Sequence changes in a nanobody against a Flavobacteriales peptidase M1 protein

The target is the peptidase M1 membrane alanine aminopeptidase domain-containing protein from Flavobacteriales.

Target sequence, possibly a single domain: MDQYIKGANMIHTIRQVINNDEKFRQILLGMNTDFYHKIVTSKQVEDYISKKAGIDFSLVFDQYLRTTQIPQLEYEQKGNQLKFRWNNTIKNFRMPVKLKSHSTHIAPTQEWQTITLANDKAVEIDDNYYIEVLKK

Starting nanobody (VHH), numbered sequentially rather than by an antibody scheme: QVQLQESGGGLVQAGGSLRLSCAASGSISGIYFMTWYRQAPGKQREWVATMDSDGNTNYASSVEGRFTLSRDNAKNTVYLQMNSLKPEDTAVYYCNLLLGPADYWGQGTQVTVSS

This is the structural model for those sequences.
Amino acid sequence: MDQYIKGANMIHTIRQVINNDEKFRQILLGMNTDFYHKIVTSKQVEDYISKKAGIDFSLVFDQYLRTTQIPQLEYEQKGNQLKFRWNNTIKNFRMPVKLKSHSTHIAPTQEWQTITLANDKAVEIDDNYYIEVLKK
Amino acid sequence: QVQLQESGGGLVQAGGSLRLSCAASGSISGIYFMTWYRQAPGKQREWVATMDSDGNTNYASSVEGRFTLSRDNAKNTVYLQMNSLKPEDTAVYYCNLLLGPADYWGQGTQVTVSS
Repeated sequence: MDQYIKGANMIHTIRQVINNDEKFRQILLGMNTDFYHKIVTSKQVEDYISKKAGIDFSLVFDQYLRTTQIPQLEYEQKGNQLKFRWNNTIKNFRMPVKLKSHSTHIAPTQEWQTITLANDKAVEIDDNYYIEVLKK
Repeated sequence: QVQLQESGGGLVQAGGSLRLSCAASGSISGIYFMTWYRQAPGKQREWVATMDSDGNTNYASSVEGRFTLSRDNAKNTVYLQMNSLKPEDTAVYYCNLLLGPADYWGQGTQVTVSS
């Protein structure tokens, strides 16, 4: 049960990063066809997804499949200044995250970054990622 | 898969201008960020400027007003127009592409600003 929820949450995160639901649907359909009646490794599935998406998801797969850690997005907002970083991630982990409040994406690293937002509206992180959020 | 090639570096007198190019091979779609970094000898790599897939730009305070990002989507190329160059701008300039969670780096292009 818990492994199904973790796998579903990771796949939902990948869908969000692809940001193209038709492409995502075609990837899922293609797996059903191309892997029909075959025994495949996790690595073969991972490589298939990255190849069909045109995006190398290896760090996302490593984070979720090879660690028990859930990435934590830590952020602090002062006016239109947004400061953020990743906690609980493997080395060099990157993943864009949508700010639904501002209809834009950020690209956190494990080091603090500060950007200027278009306005001072309170930041709302899109909740379609398998991450924890820590507001300071 | 994706390869980045910087060009446009060279030797220029203080006050002069250069335009750097970062060309990406392959098809790029989805959420991405194109970033210029620079590194002078004996110093840490320094962020210079970033353009996201929507065309929003951000600049380091040390270059704001002097450097301008632009792009040509047909060529998958981002440009860094560097005006009013100072000797302090001397560095190897690196292009970075973040495509989804994947980082790609160019090999760097040398910019030397003589006084």

All complexes here are modelled, so structures and binding outcomes alike are predictions, not measurements.

Step 1. Against the parent sequence (the best design so far), G100->D with P101->V in CDR3 likely loses on predicted binding. Aspartate rests against target I55, which glycine only grazes. Valine keeps proline's contacts with target F57 and V60 and trades I55 for V17 and M95, while binder A102 leaves target D56. A charge beside hydrophobic I55 may be costly, but the two changes cannot be separated.

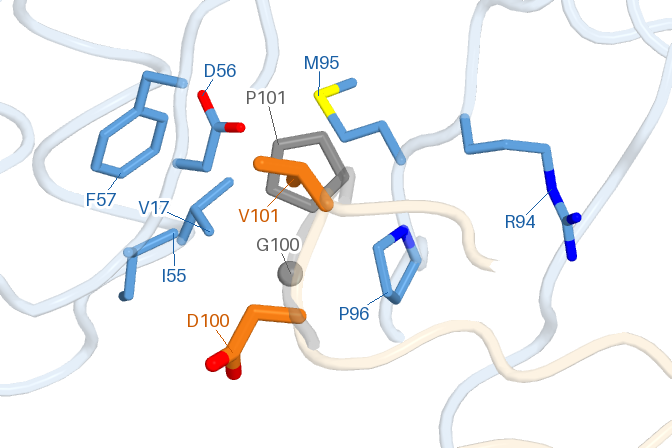
G100->D and P101->V near target V17, I55, F57 and M95, with old side chains gray, new ones orange and target residues blue. Each close-up shows one of several predicted models, with close polar atoms joined by dashes; the text follows the consensus of the predictions, so the two can differ.

Step 2. Predicted affinity for F33->A with L98->H is severely compromised. In the parent sequence, F33 in CDR1 lies against target H105, I106 and A107, and L98 in CDR3 meets target R94 and A107. The variant has no reliable placement. Removing a ring while making the leucine site polar plausibly weakens the packing around target A107.

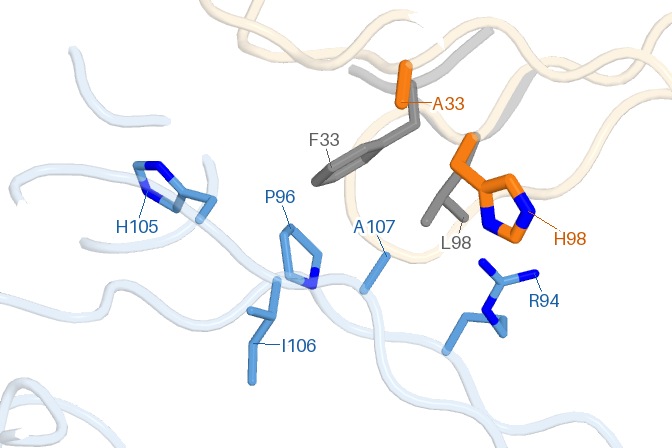
F33->A and L98->H laid onto the parent pose, with target R94, H105, I106 and A107.

Step 3. The F33->Y variant is predicted to bind far less strongly. Tyrosine adds only a hydroxyl to the ring that covers target H105, I106 and A107, yet the model no longer places the binder with confidence. The site may lack either room or a hydrogen-bond partner for that group.

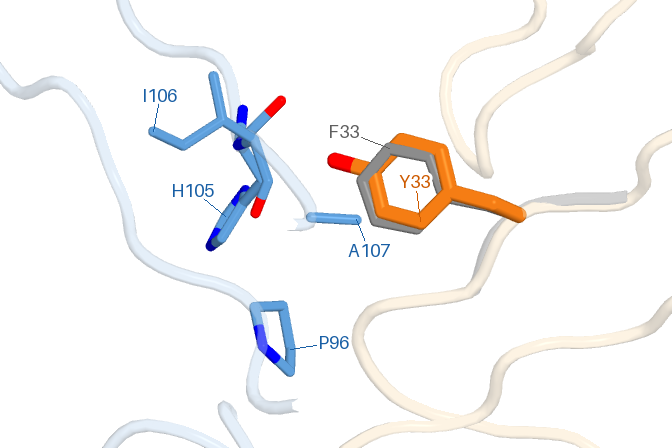
F33->Y laid onto the parent pose, with target P96, H105, I106 and A107.

Step 4. The binder bearing F33->L, P101->L and D103->E is expected to stick far worse than the parent sequence. The changes replace the ring beside target H105, enlarge the residue facing target I55, F57 and V60, and lengthen the CDR3 acid paired with target R94. The resulting complex is uncertain, and no single change can be blamed.

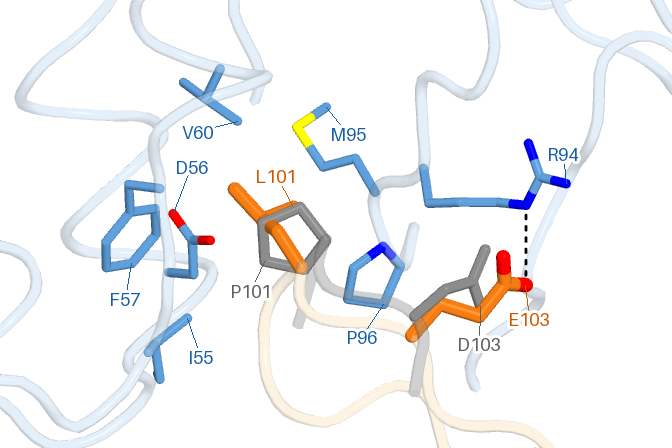
P101->L and D103->E with target I55, F57, V60 and R94.

Step 5. With I31->V, L99->I and G100->S, the modelled binder engages the target far less strongly than the parent sequence does. Originally, I31 in CDR1 touches target N19, P96 and H105, and binder L99 leans on target I55. No dependable binding geometry emerges. The changes look mild, but adding a beta-branched residue and losing glycine could alter the shape of CDR3.

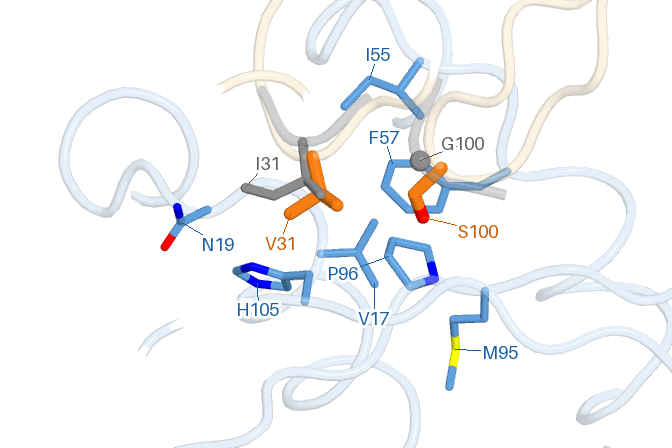
I31->V and G100->S laid onto the parent pose, with target N19, I55, P96 and H105.

Step 6. Against the parent sequence, P101->N likely loses heavily on predicted binding. Asparagine retains target F57 and V60, gives up I55, and reaches R94, hydrogen bonding to its backbone. One inference is that the new bond cannot repay the cost of putting a polar amide among hydrophobic side chains.

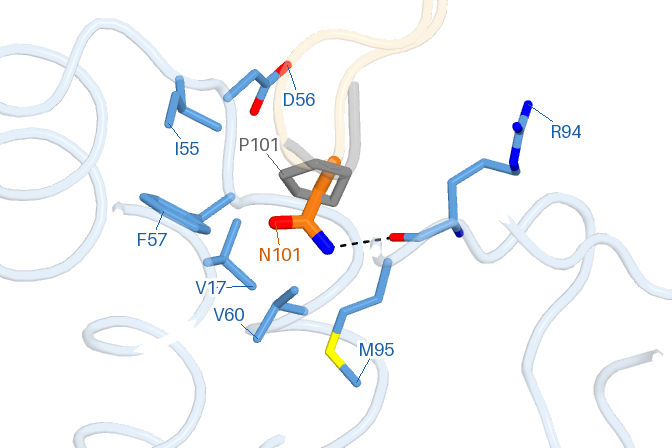
P101->N with target I55, F57, V60 and R94.

Step 7. Computed affinity for G30->Q, F33->Y and L98->I together is greatly reduced. G30 in CDR1 only brushes target I18 in the parent sequence, while binder F33 and L98 both meet target A107. The variant's contacts cannot be trusted. Tyrosine alone is damaging in step 3, so we learn little about the other two changes.

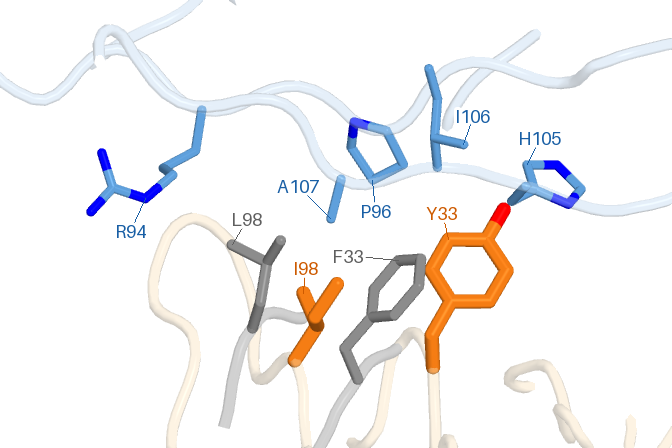
F33->Y and L98->I with target R94, H105, I106 and A107.

Step 8. The variant with I31->F and P101->A is predicted to bind much less strongly. It puts a bulky ring where isoleucine meets target N19, P96 and H105, and trims the residue facing target I55, F57 and V60. Crowding at binder position 31 is possible, but there is no credible complex to confirm it.

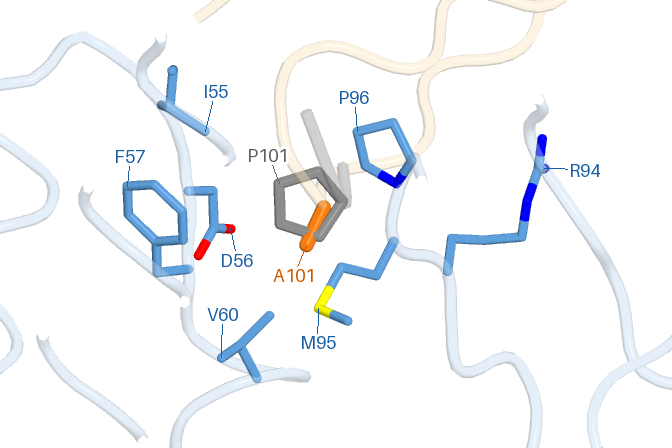
P101->A with target I55, F57 and V60.

Step 9. The binder bearing L99->W, P101->T and Y104->F is expected to hold the target far worse than the parent sequence. These CDR3 changes add bulk beside target I55, bring a hydroxyl toward target F57 and V60, and remove one from a ring that only skims target D56. The binding mode is unresolved, though polarity at binder position 101 recalls step 6.

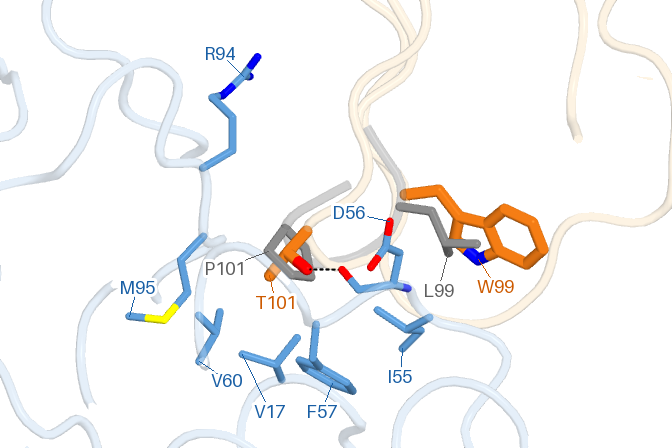
L99->W and P101->T with target I55, D56, F57 and V60.

Step 10. The D103->E variant engages the target more strongly in the model than the parent sequence does. Aspartate both packs against target R94 and forms a salt bridge with it; glutamate keeps just the salt bridge. Its extra methylene may let the charges pair with less strain, although the contacts do not establish this. The variant becomes the parent sequence.

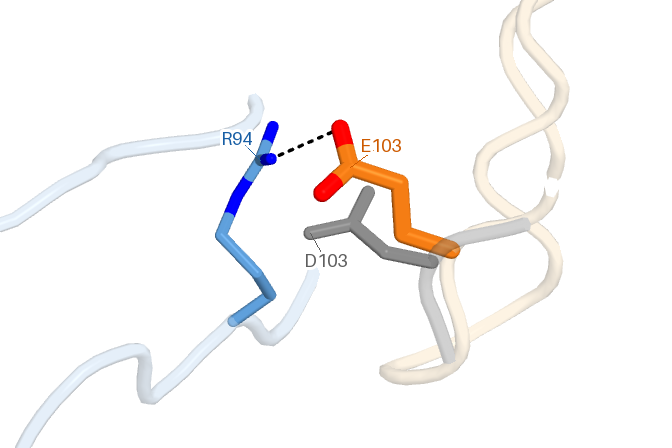
D103->E with target R94.

Step 11. Against the new parent sequence, I31->W likely loses on predicted binding. Tryptophan keeps target H105 but loses N19 and P96. Binder P101 picks up target I55, while binder N56 loses its hydrogen bond to target T104. The larger residue touches fewer partners, which suggests that the indole fits this site poorly.

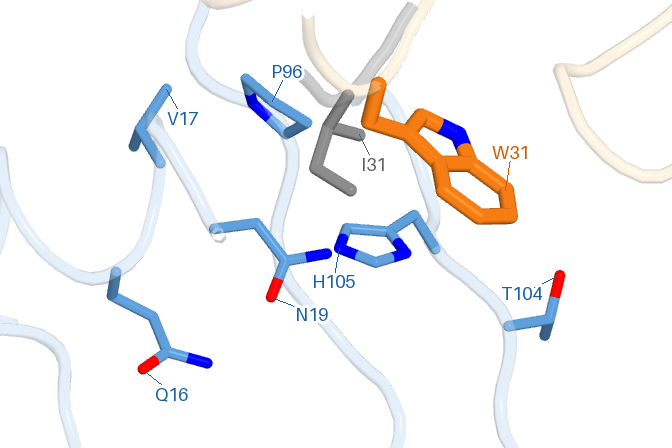
I31->W with target N19, P96, T104 and H105.

Step 12. Predicted affinity for L99->M with A102->G is badly compromised. Methionine only grazes target G54 and I55, whereas leucine sits against I55. Glycine exchanges alanine's packing on target D56 for a hydrogen bond between the backbones, and binder P101 gains target I55. A more flexible CDR3 may contribute, but the contacts do not explain so large a loss.

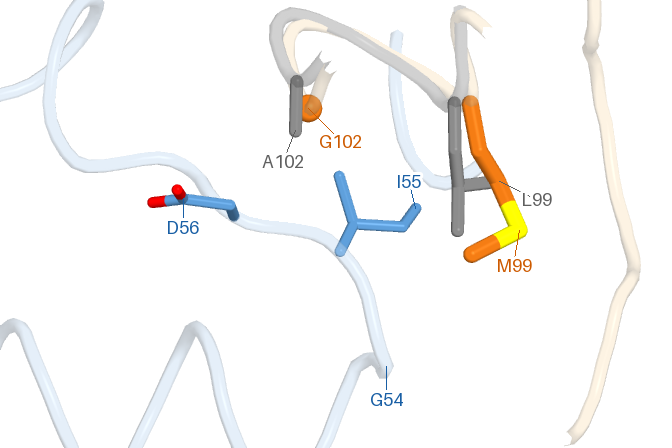
L99->M and A102->G with target G54, I55 and D56.

Step 13. The variant with I31->T, F33->V and P101->A is predicted to bind more strongly. Threonine keeps target P96 and H105, trades N19 for V17, and hydrogen bonds to the target backbone at Q16 and V17. Valine holds target H105 and A107 but not I106, and alanine only brushes target F57 and V60. Elsewhere, binder W47 gains target I115 and T116, and binder D52 bonds to the backbone of target H105. Binder N56, L99 and A102 lose interactions with target T104, I55 and D56, respectively. Smaller side chains may let the binder settle differently, but the credit belongs to the set: P101->A also appears in step 8, with the opposite result. All three changes carry forward.

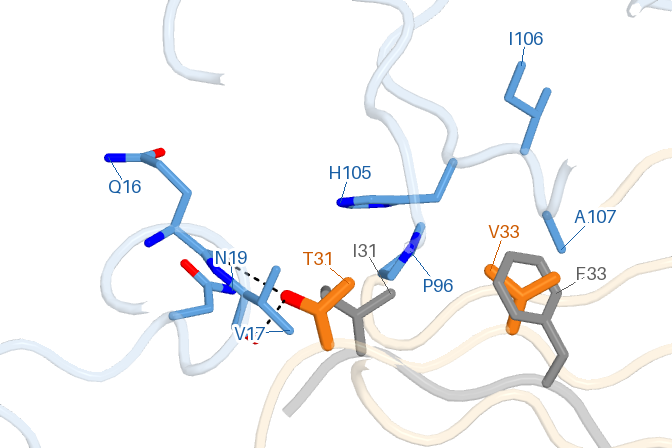
I31->T and F33->V with target Q16, V17, P96, H105 and A107.

Step 14. The binder bearing Y59->F is expected to stick about as well as the parent sequence. Either ring at this CDR2 position makes only glancing contact with target T116, so the hydroxyl seems to matter little. The parent sequence keeps tyrosine.

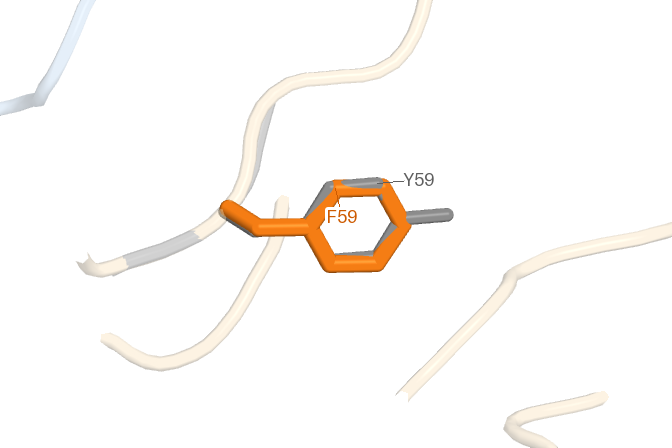
Y59->F, with no target residue close enough to draw.

Step 15. With V33->N and L98->A, the modelled binder engages the target far less strongly than the parent sequence does. Valine covers target H105 and A107, and leucine spans target R94, P96 and A107; the variant finds no convincing placement. As in step 2, shrinking one of this pair and making the other polar probably undermines their shared packing.

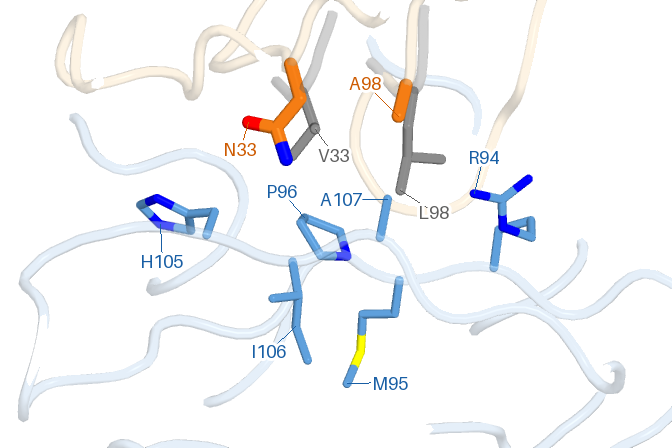
V33->N and L98->A laid onto the parent pose, with target R94, P96, H105 and A107.

Step 16. Against the parent sequence, N56->I with L99->M likely wins on predicted binding. In CDR2, isoleucine gives up asparagine's hydrogen bond to the backbone of target S103 but stays against target T104, whose methyl group may suit a nonpolar neighbour. Methionine, like the leucine it replaces, scarcely reaches target G54 and I55. Binder S29 gains a hydrogen bond to the backbone of target A53. Neither change is tested alone, and both are kept.

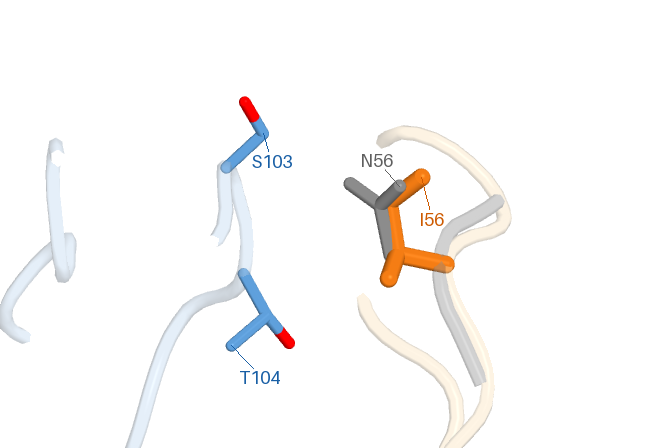
N56->I with target S103 and T104.

The best design is that of step 16. It carries I31->T, F33->V, N56->I, L99->M, P101->A and D103->E, has a confidently modelled interface, and is predicted to bind far better than the starting nanobody.

Final sequence: QVQLQESGGGLVQAGGSLRLSCAASGSISGTYVMTWYRQAPGKQREWVATMDSDGITNYASSVEGRFTLSRDNAKNTVYLQMNSLKPEDTAVYYCNLLMGAAEYWGQGTQVTVSS

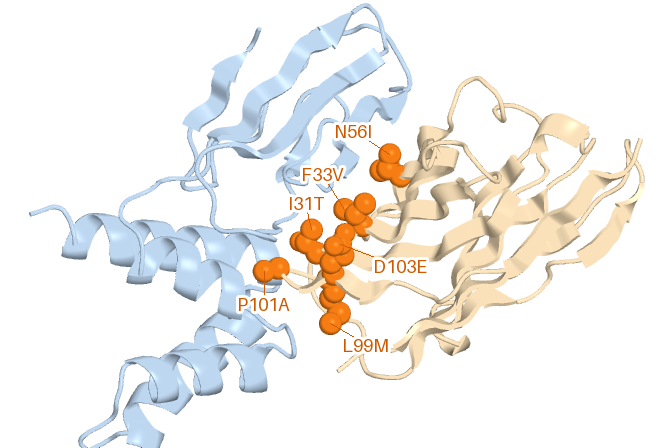
The final complex, with the target pale blue, the binder pale orange and side chains that differ from the start as orange spheres.

The predictions favor a nonpolar centre, with binder V33 on target H105 and A107, and binder L98 across target R94, M95, P96 and A107. Around it, they favor a small hydrogen-bonding residue at binder position 31 for the backbone of target V17, and glutamate over aspartate at 103 for target R94. Alanine at 101 against target V60 and isoleucine at 56 against target T104 also suit the model, though, like binder T31 and V33, they are supported only in combination.

Unchanged residues complete the interface. Framework W47 covers target I115 and T116, while binder S29, Y37, D52 and N58 hydrogen bond to target A53, Q113, H105 and T104, respectively. The predictions argue against tryptophan at binder position 31, tyrosine at 33, asparagine at 101, and giving up the nonpolar packing at 33 and 98 together.